Designing a minibinder for ubiquitin-related modifier 1

The target is ubiquitin-related modifier 1 from Nosema bombycis.

Target sequence: MLVKFSGASNEELNRTPLVLPNSFKKIKDLFEFLSKEHPETRESFLEVDGRVKDGTLVIVDDQDWELLGSEEYELKGEDIILISSLHGG

Starting binder: DFFFFSADREEVRRFFRRQIRRFAGTRLGGKISRILEYYIEEVRDADREEARRYVSRAFRTVFRLFRRHGDFEAARELLRAFRDFARR

Structure prediction before any mutation:
């Protein structure tokens, strides 16, 4: 799975997709892993516990995650895009 | 041939900016702008096949949002705009 970021103050994060195994059951499990193992995501996207910061957009392939049930969505090998907000949620 | 590559990617980017302006007054205008700005950046370095894929993904993402929120007029306008762009 690819995880892409947009709007991070860290431009390396914006340019470089993360390539991760498809071993996460729910999208919240992925985000908990990202917050712990990729702490650079915490500035613009994720809380320490993996919750998504207010105003961050989460796109799963070609759908806003809110259409899929948000944190409880069960991943099926999709690519994930996180888009930071300068204005909050 | 430089013109060929530049024109295709830049045409897509201009098209996305036009859609941002077109839907700016809708309730979803802010979210659509952020989604389309993401794809504007992705297209910058895309080849033709990638650019076509990004156009398709951008359309589906925004179209589904309009439908989910009941803005069927905007969904129809979006469909028309993308169809017309794809026929160029």

All structures and binding outcomes here are computed predictions, and none has been measured.

1. What happens on mutating binder Arg34 to Tyr, when this helix 2 arginine lies against target Leu57 and Ser85 and hydrogen-bonds to the backbone of Gly55, Ile83 and Ser84? Predicted affinity falls sharply, and the starting design remains the current lead. Tyrosine hydrogen-bonds to target His87 and the Ser85 backbone but abandons the other partners. Its rigid ring probably cannot follow the arginine's path beside Leu57.

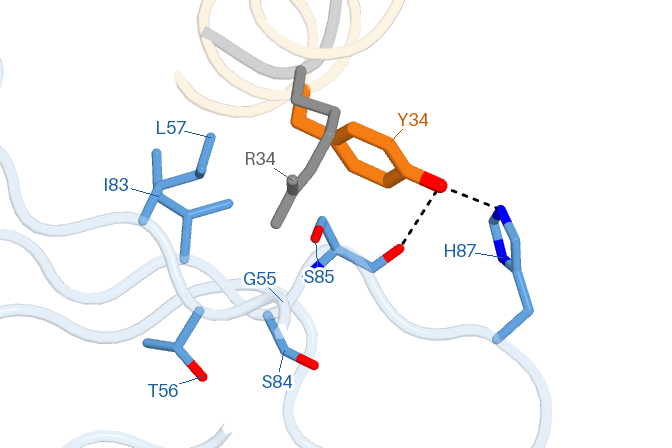
Binder Arg34 to Tyr near target Leu57, Ser85 and His87, with the old side chain gray, the new one orange and target residues blue. The close-ups each come from a single predicted structure, whose polar contacts are dashed; a bond that most other predictions lack is treated as absent in the text.

2. How does the binder respond to Lys31 to Met together with Arg64 to Lys? Lys31, in helix 2, touches target Leu57 and forms salt bridges with Asp64 and Glu66; Arg64, in helix 3, meets target Gln63 and bonds to the side chain and backbone of Asp62. The pair is expected to reduce affinity greatly and is dropped. Met31 keeps Leu57 but cannot form salt bridges, while Lys64 loses the backbone hydrogen bond. Lost charge pairing is a plausible cause, though neither mutation is isolated.

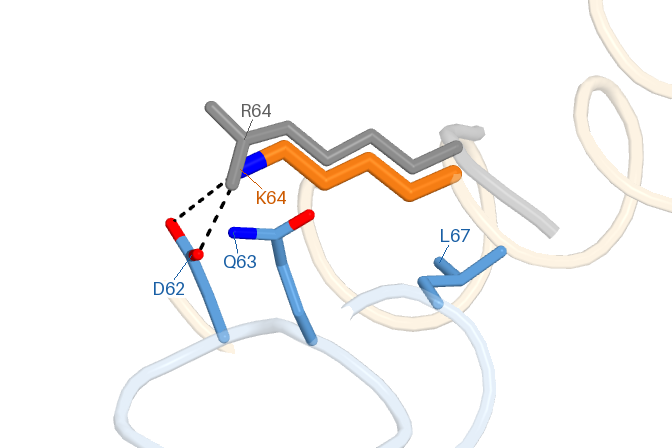
Binder Arg64 to Lys beside target Asp62, Gln63 and Leu67.

3. What about Arg34 to Met with His69 to Asn? Binder Arg34 makes its backbone hydrogen bonds beside target Leu57, while His69, in helix 3, has no lasting target contact. Predicted affinity rises, making this the current lead. Met34 trades the hydrogen bonds for packing against target Leu57, Ile83 and Ser85, and Asn69 only grazes Leu67. Binder Arg57 also gains a salt bridge to target Asp62 as binder Arg64 loses one. A flexible, nonpolar chain may suit the Leu57 and Ile83 surface, but the credit belongs to the pair.

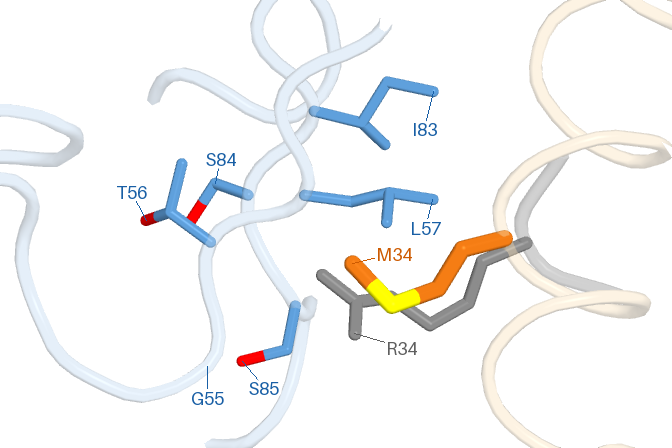
Binder Arg34 to Met near target Leu57, Ile83 and Ser85.

4. Binder Leu65, in helix 3, rests against target Asp64; what does Leu65 to Met do? It lowers predicted affinity, so leucine stays. Methionine only brushes target Asp64 and Leu67, suggesting that leucine's compact, branched shape fills this spot better.

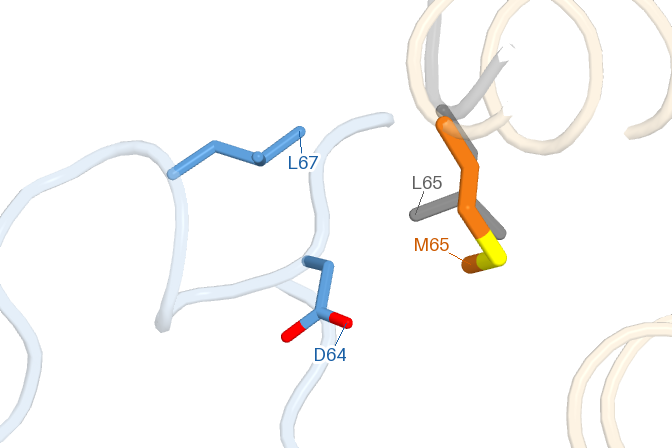
Binder Leu65 to Met beside target Asp64 and Leu67.

5. What follows from Arg64 to Lys plus Leu65 to Tyr, where the old binder residues touch target Gln63 and Asp64, respectively? Predicted affinity falls steeply, and neither is kept. Both contacts survive, and Lys64 adds a salt bridge to target Asp62. However, binder Ile35 loses target Ile59, and binder Arg57 loses its salt bridges to target Asp61 and Asp62. The bulky ring may displace the helices, though the lysine could also be responsible.

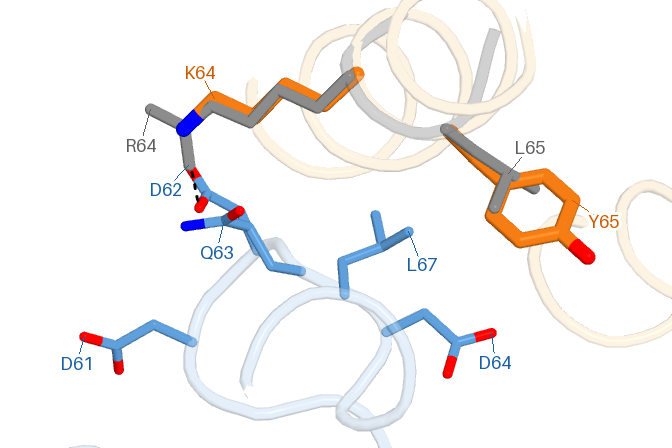
Binder Arg64 to Lys and Leu65 to Tyr along target Asp61 to Asp64 and Leu67.

6. How does Lys31 to Arg fare, given that the binder lysine touches target Leu57 and pairs with Asp64 and Glu66? A large loss of affinity is predicted, and lysine stays. Arginine keeps the same partners, while target Asp62 swaps its salt bridge from binder Arg57 to Arg64. These contacts do not readily explain the loss; perhaps the broader charged tip fits poorly.

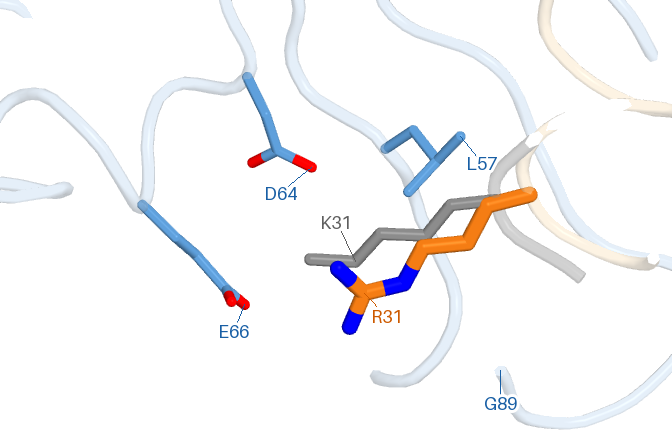
Binder Lys31 to Arg among target Leu57, Asp64 and Glu66.

7. Binder Gly30, in helix 2, makes no steady contact with the target, so what comes of Gly30 to Arg? The mutation is expected to enhance affinity and joins the current lead. Arg30 hydrogen-bonds to target Ser85. Glycine also tends to destabilize helices, so replacing it may steady the stretch carrying binder Lys31 and Met34.

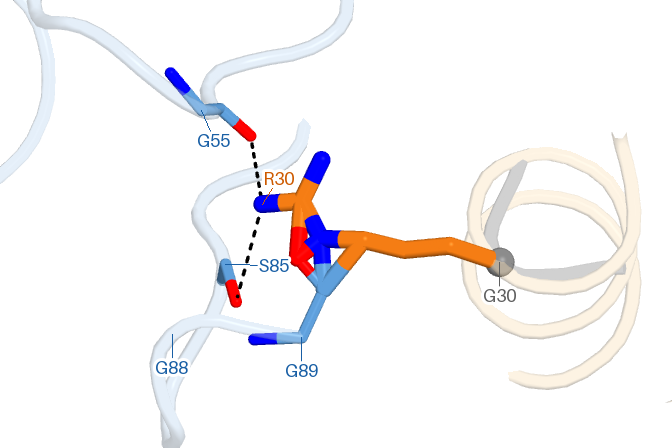
Binder Gly30 to Arg near target Gly55, Ser85 and Gly88.

8. What is the effect of Leu65 to Asn, at the binder position resting on target Asp64? Predicted affinity falls a long way, and leucine is retained. Asparagine makes only glancing contact with target Asp64 and Leu67, and binder Ile35 loses target Ile59. Although the neighboring target residue is charged, this position seems to need leucine's nonpolar bulk and shape.

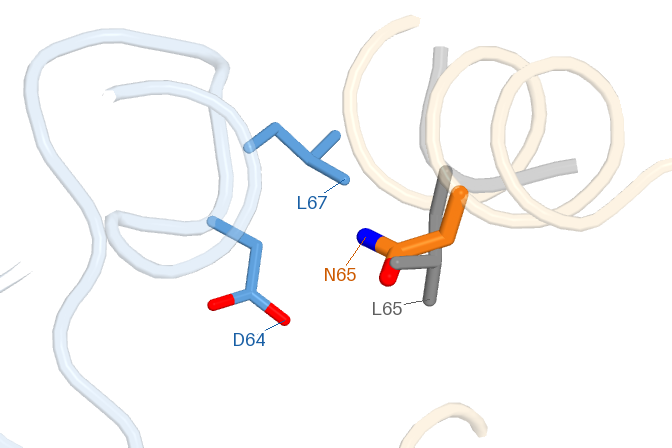
Binder Leu65 to Asn beside target Asp64 and Leu67.

9. Binder Tyr38, in helix 2, lies across target strand residues Ser6, Ile81 and Ile83; what does Tyr38 to Phe change? Predicted affinity holds about level, and the current lead keeps tyrosine. Phenylalanine covers the same residues and also touches target Lys4. The ring apparently does the work, with little help from the hydroxyl.

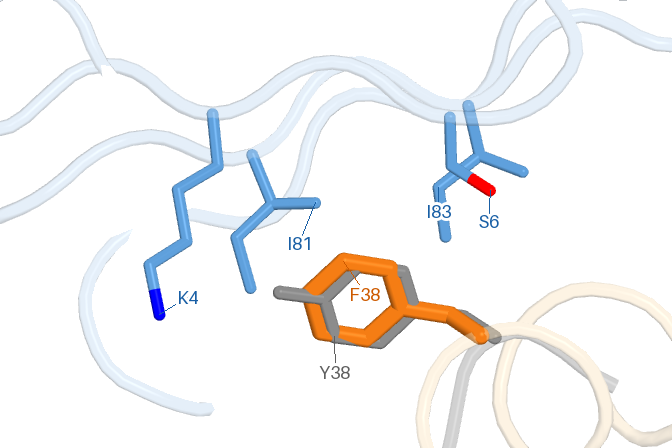
Binder Tyr38 to Phe against target Lys4, Ser6, Ile81 and Ile83.

10. What results from Met34 to Ile, where the binder methionine sits against target Leu57, Ile83 and Ser85? This is expected to reduce affinity sharply, so methionine stays. Isoleucine touches the same residues, although binder Arg57 loses its salt bridge to target Asp62. The local contacts leave the loss unexplained, but with the tyrosine result they suggest that this site prefers a long, flexible chain to a ring or a branch near the backbone.

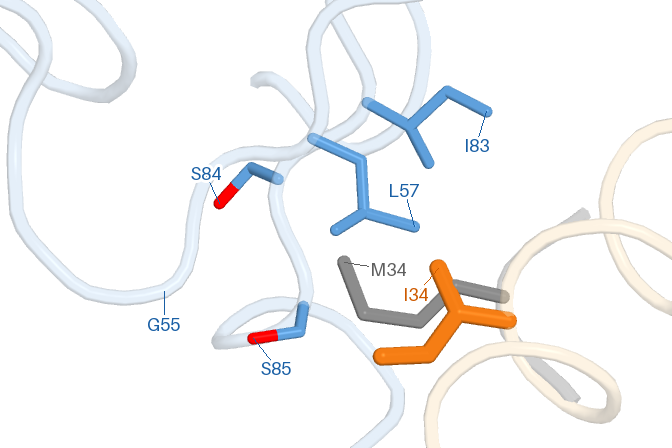
Binder Met34 to Ile near target Leu57, Ile83 and Ser85.

11. With binder Arg30 hydrogen-bonded to target Ser85, how does Arg30 to Met turn out? Predicted affinity is essentially unchanged, and arginine is kept. Methionine has no persistent target contact, so the hydrogen bond looks dispensable. The gain in trial 7 more likely came from replacing glycine with a residue that favors a helix, as both of these do.

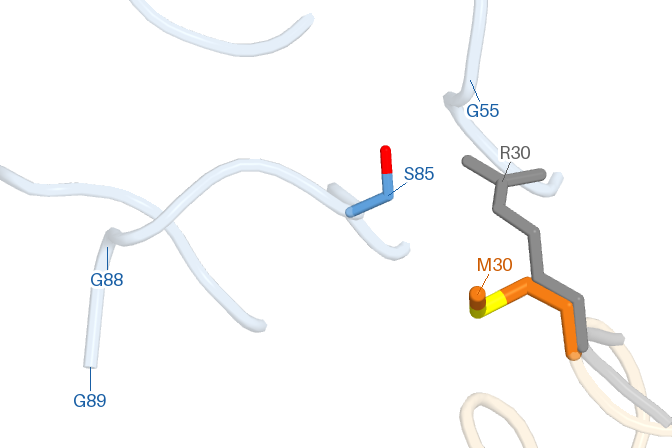
Binder Arg30 to Met near target Gly55, Ser85 and Gly88.

12. What does Ile35 to Ser do, when this helix 2 isoleucine of the binder contacts target Leu57 and Ile59? Predicted affinity falls drastically, and the mutation is discarded. The complex can no longer be modelled reliably, so no new contacts can be described. A small, polar serine probably leaves the hydrophobic center of the interface unfilled.

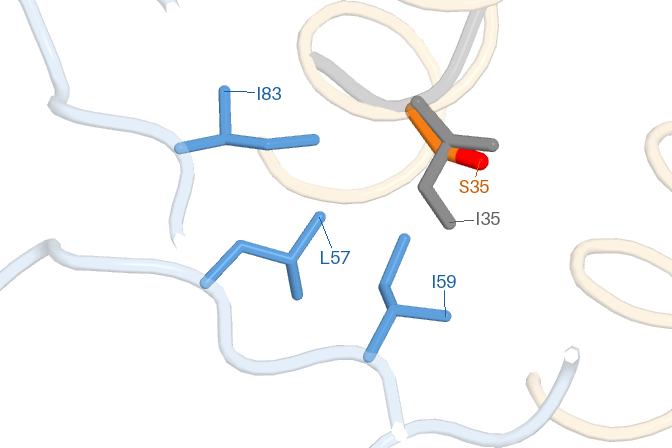
Binder Ile35 to Ser near target Leu57, Ile59 and Ile83.

13. Binder Arg68, in helix 3, lies against target Leu67 and hydrogen-bonds to its backbone and to Gln63; what follows from Arg68 to Ser? There is little change in predicted affinity, and the current lead stands. Serine still touches target Leu67 but makes neither hydrogen bond. Those bonds may be worth little because water can readily replace them.

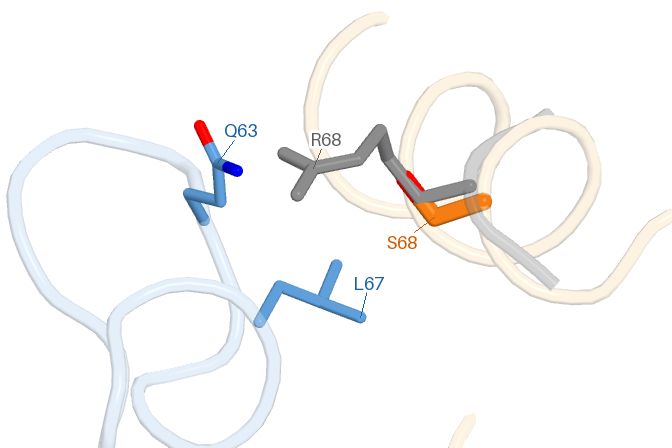
Binder Arg68 to Ser beside target Gln63 and Leu67.

14. What about Tyr39 to Glu, in helix 2, where the binder tyrosine only skims target Asp62 and Ile81? The mutation is expected to reduce affinity greatly and is not kept. Glutamate finds no stable partner, binder Ile35 loses target Ile59, and binder Arg57 loses contacts with target Asp61 and Asp62. The negative charge may repel that acidic loop, or the ring may have been supporting the binder's own fold.

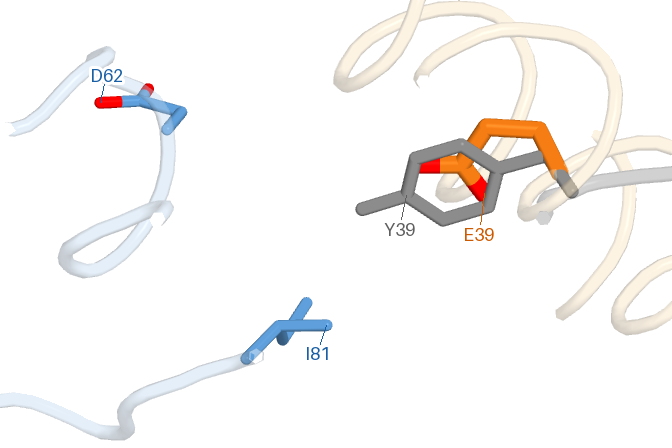
Binder Tyr39 to Glu near target Asp62 and Ile81.

15. How does Arg68 to Gly fare, removing the binder side chain that reaches target Gln63 and Leu67? Predicted affinity rises, and this becomes the current lead. Glycine scarcely meets target Leu67, while binder Arg64 leaves target Gln63 and hydrogen-bonds to the Asp61 backbone. Since serine brought no gain, shedding arginine is not the whole explanation. Glycine may allow a backbone adjustment, but the contacts do not settle this.

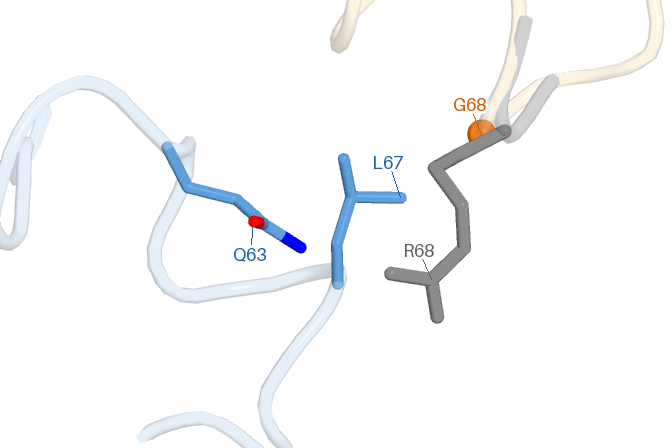
Binder Arg68 to Gly beside target Gln63 and Leu67.

16. Binder Arg64 now hydrogen-bonds to the backbone of target Asp61, so what does Arg64 to Tyr do? It leaves predicted affinity about where it was, and arginine stays. Tyrosine rests against target Gln63, while binder Arg57 regains a salt bridge to target Asp61. That may offset the lost hydrogen bond, and the position does not seem to require a positive charge.

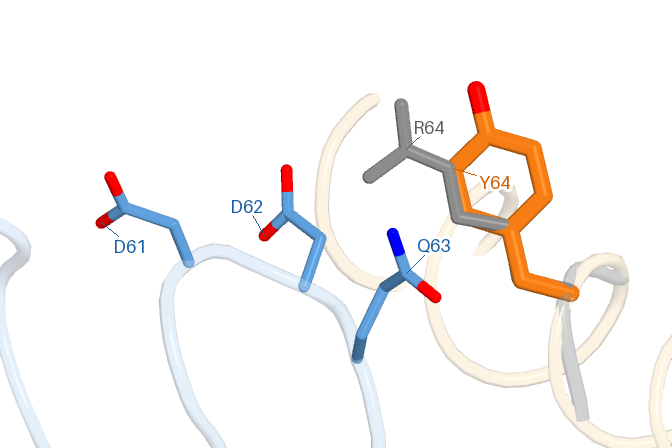
Binder Arg64 to Tyr beside target Asp61, Asp62 and Gln63.

The best design comes from trial 15 and carries Gly30 to Arg, Arg34 to Met, Arg68 to Gly and His69 to Asn. Its predicted affinity is far above that of the starting binder, and its interface is modelled with confidence.

Final binder: DFFFFSADREEVRRFFRRQIRRFAGTRLGRKISMILEYYIEEVRDADREEARRYVSRAFRTVFRLFRGNGDFEAARELLRAFRDFARR

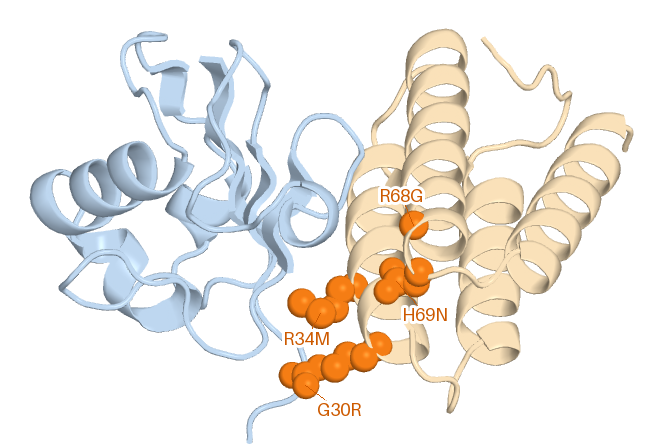
The final complex, with the target pale blue, the binder pale orange and side chains that differ from the start as orange spheres.

The predictions favor a binder that covers the target's hydrophobic strand residues Leu57, Ile59, Ile81 and Ile83 with well-fitted side chains: isoleucine at binder position 35, flexible methionine at 34 (introduced together with Asn69), and tyrosine or phenylalanine at 38. Beside this patch, they favor lysine at binder 31, pairing with target Asp64 and Glu66, and leucine at binder 65. Binder Arg57, Arg60 and Thr61 meet target Asp62 in the model, though none was varied.

There is more freedom at binder 30, where helix-forming arginine or methionine serves, and at 64, which accepts arginine or tyrosine; glycine is favored at 68. The predictions argue against serine at 35, glutamate at 39, tyrosine or isoleucine at 34, arginine at 31, and methionine or asparagine at 65. Overall, they favor close fit on the hydrophobic patch over extra hydrogen bonds around its rim.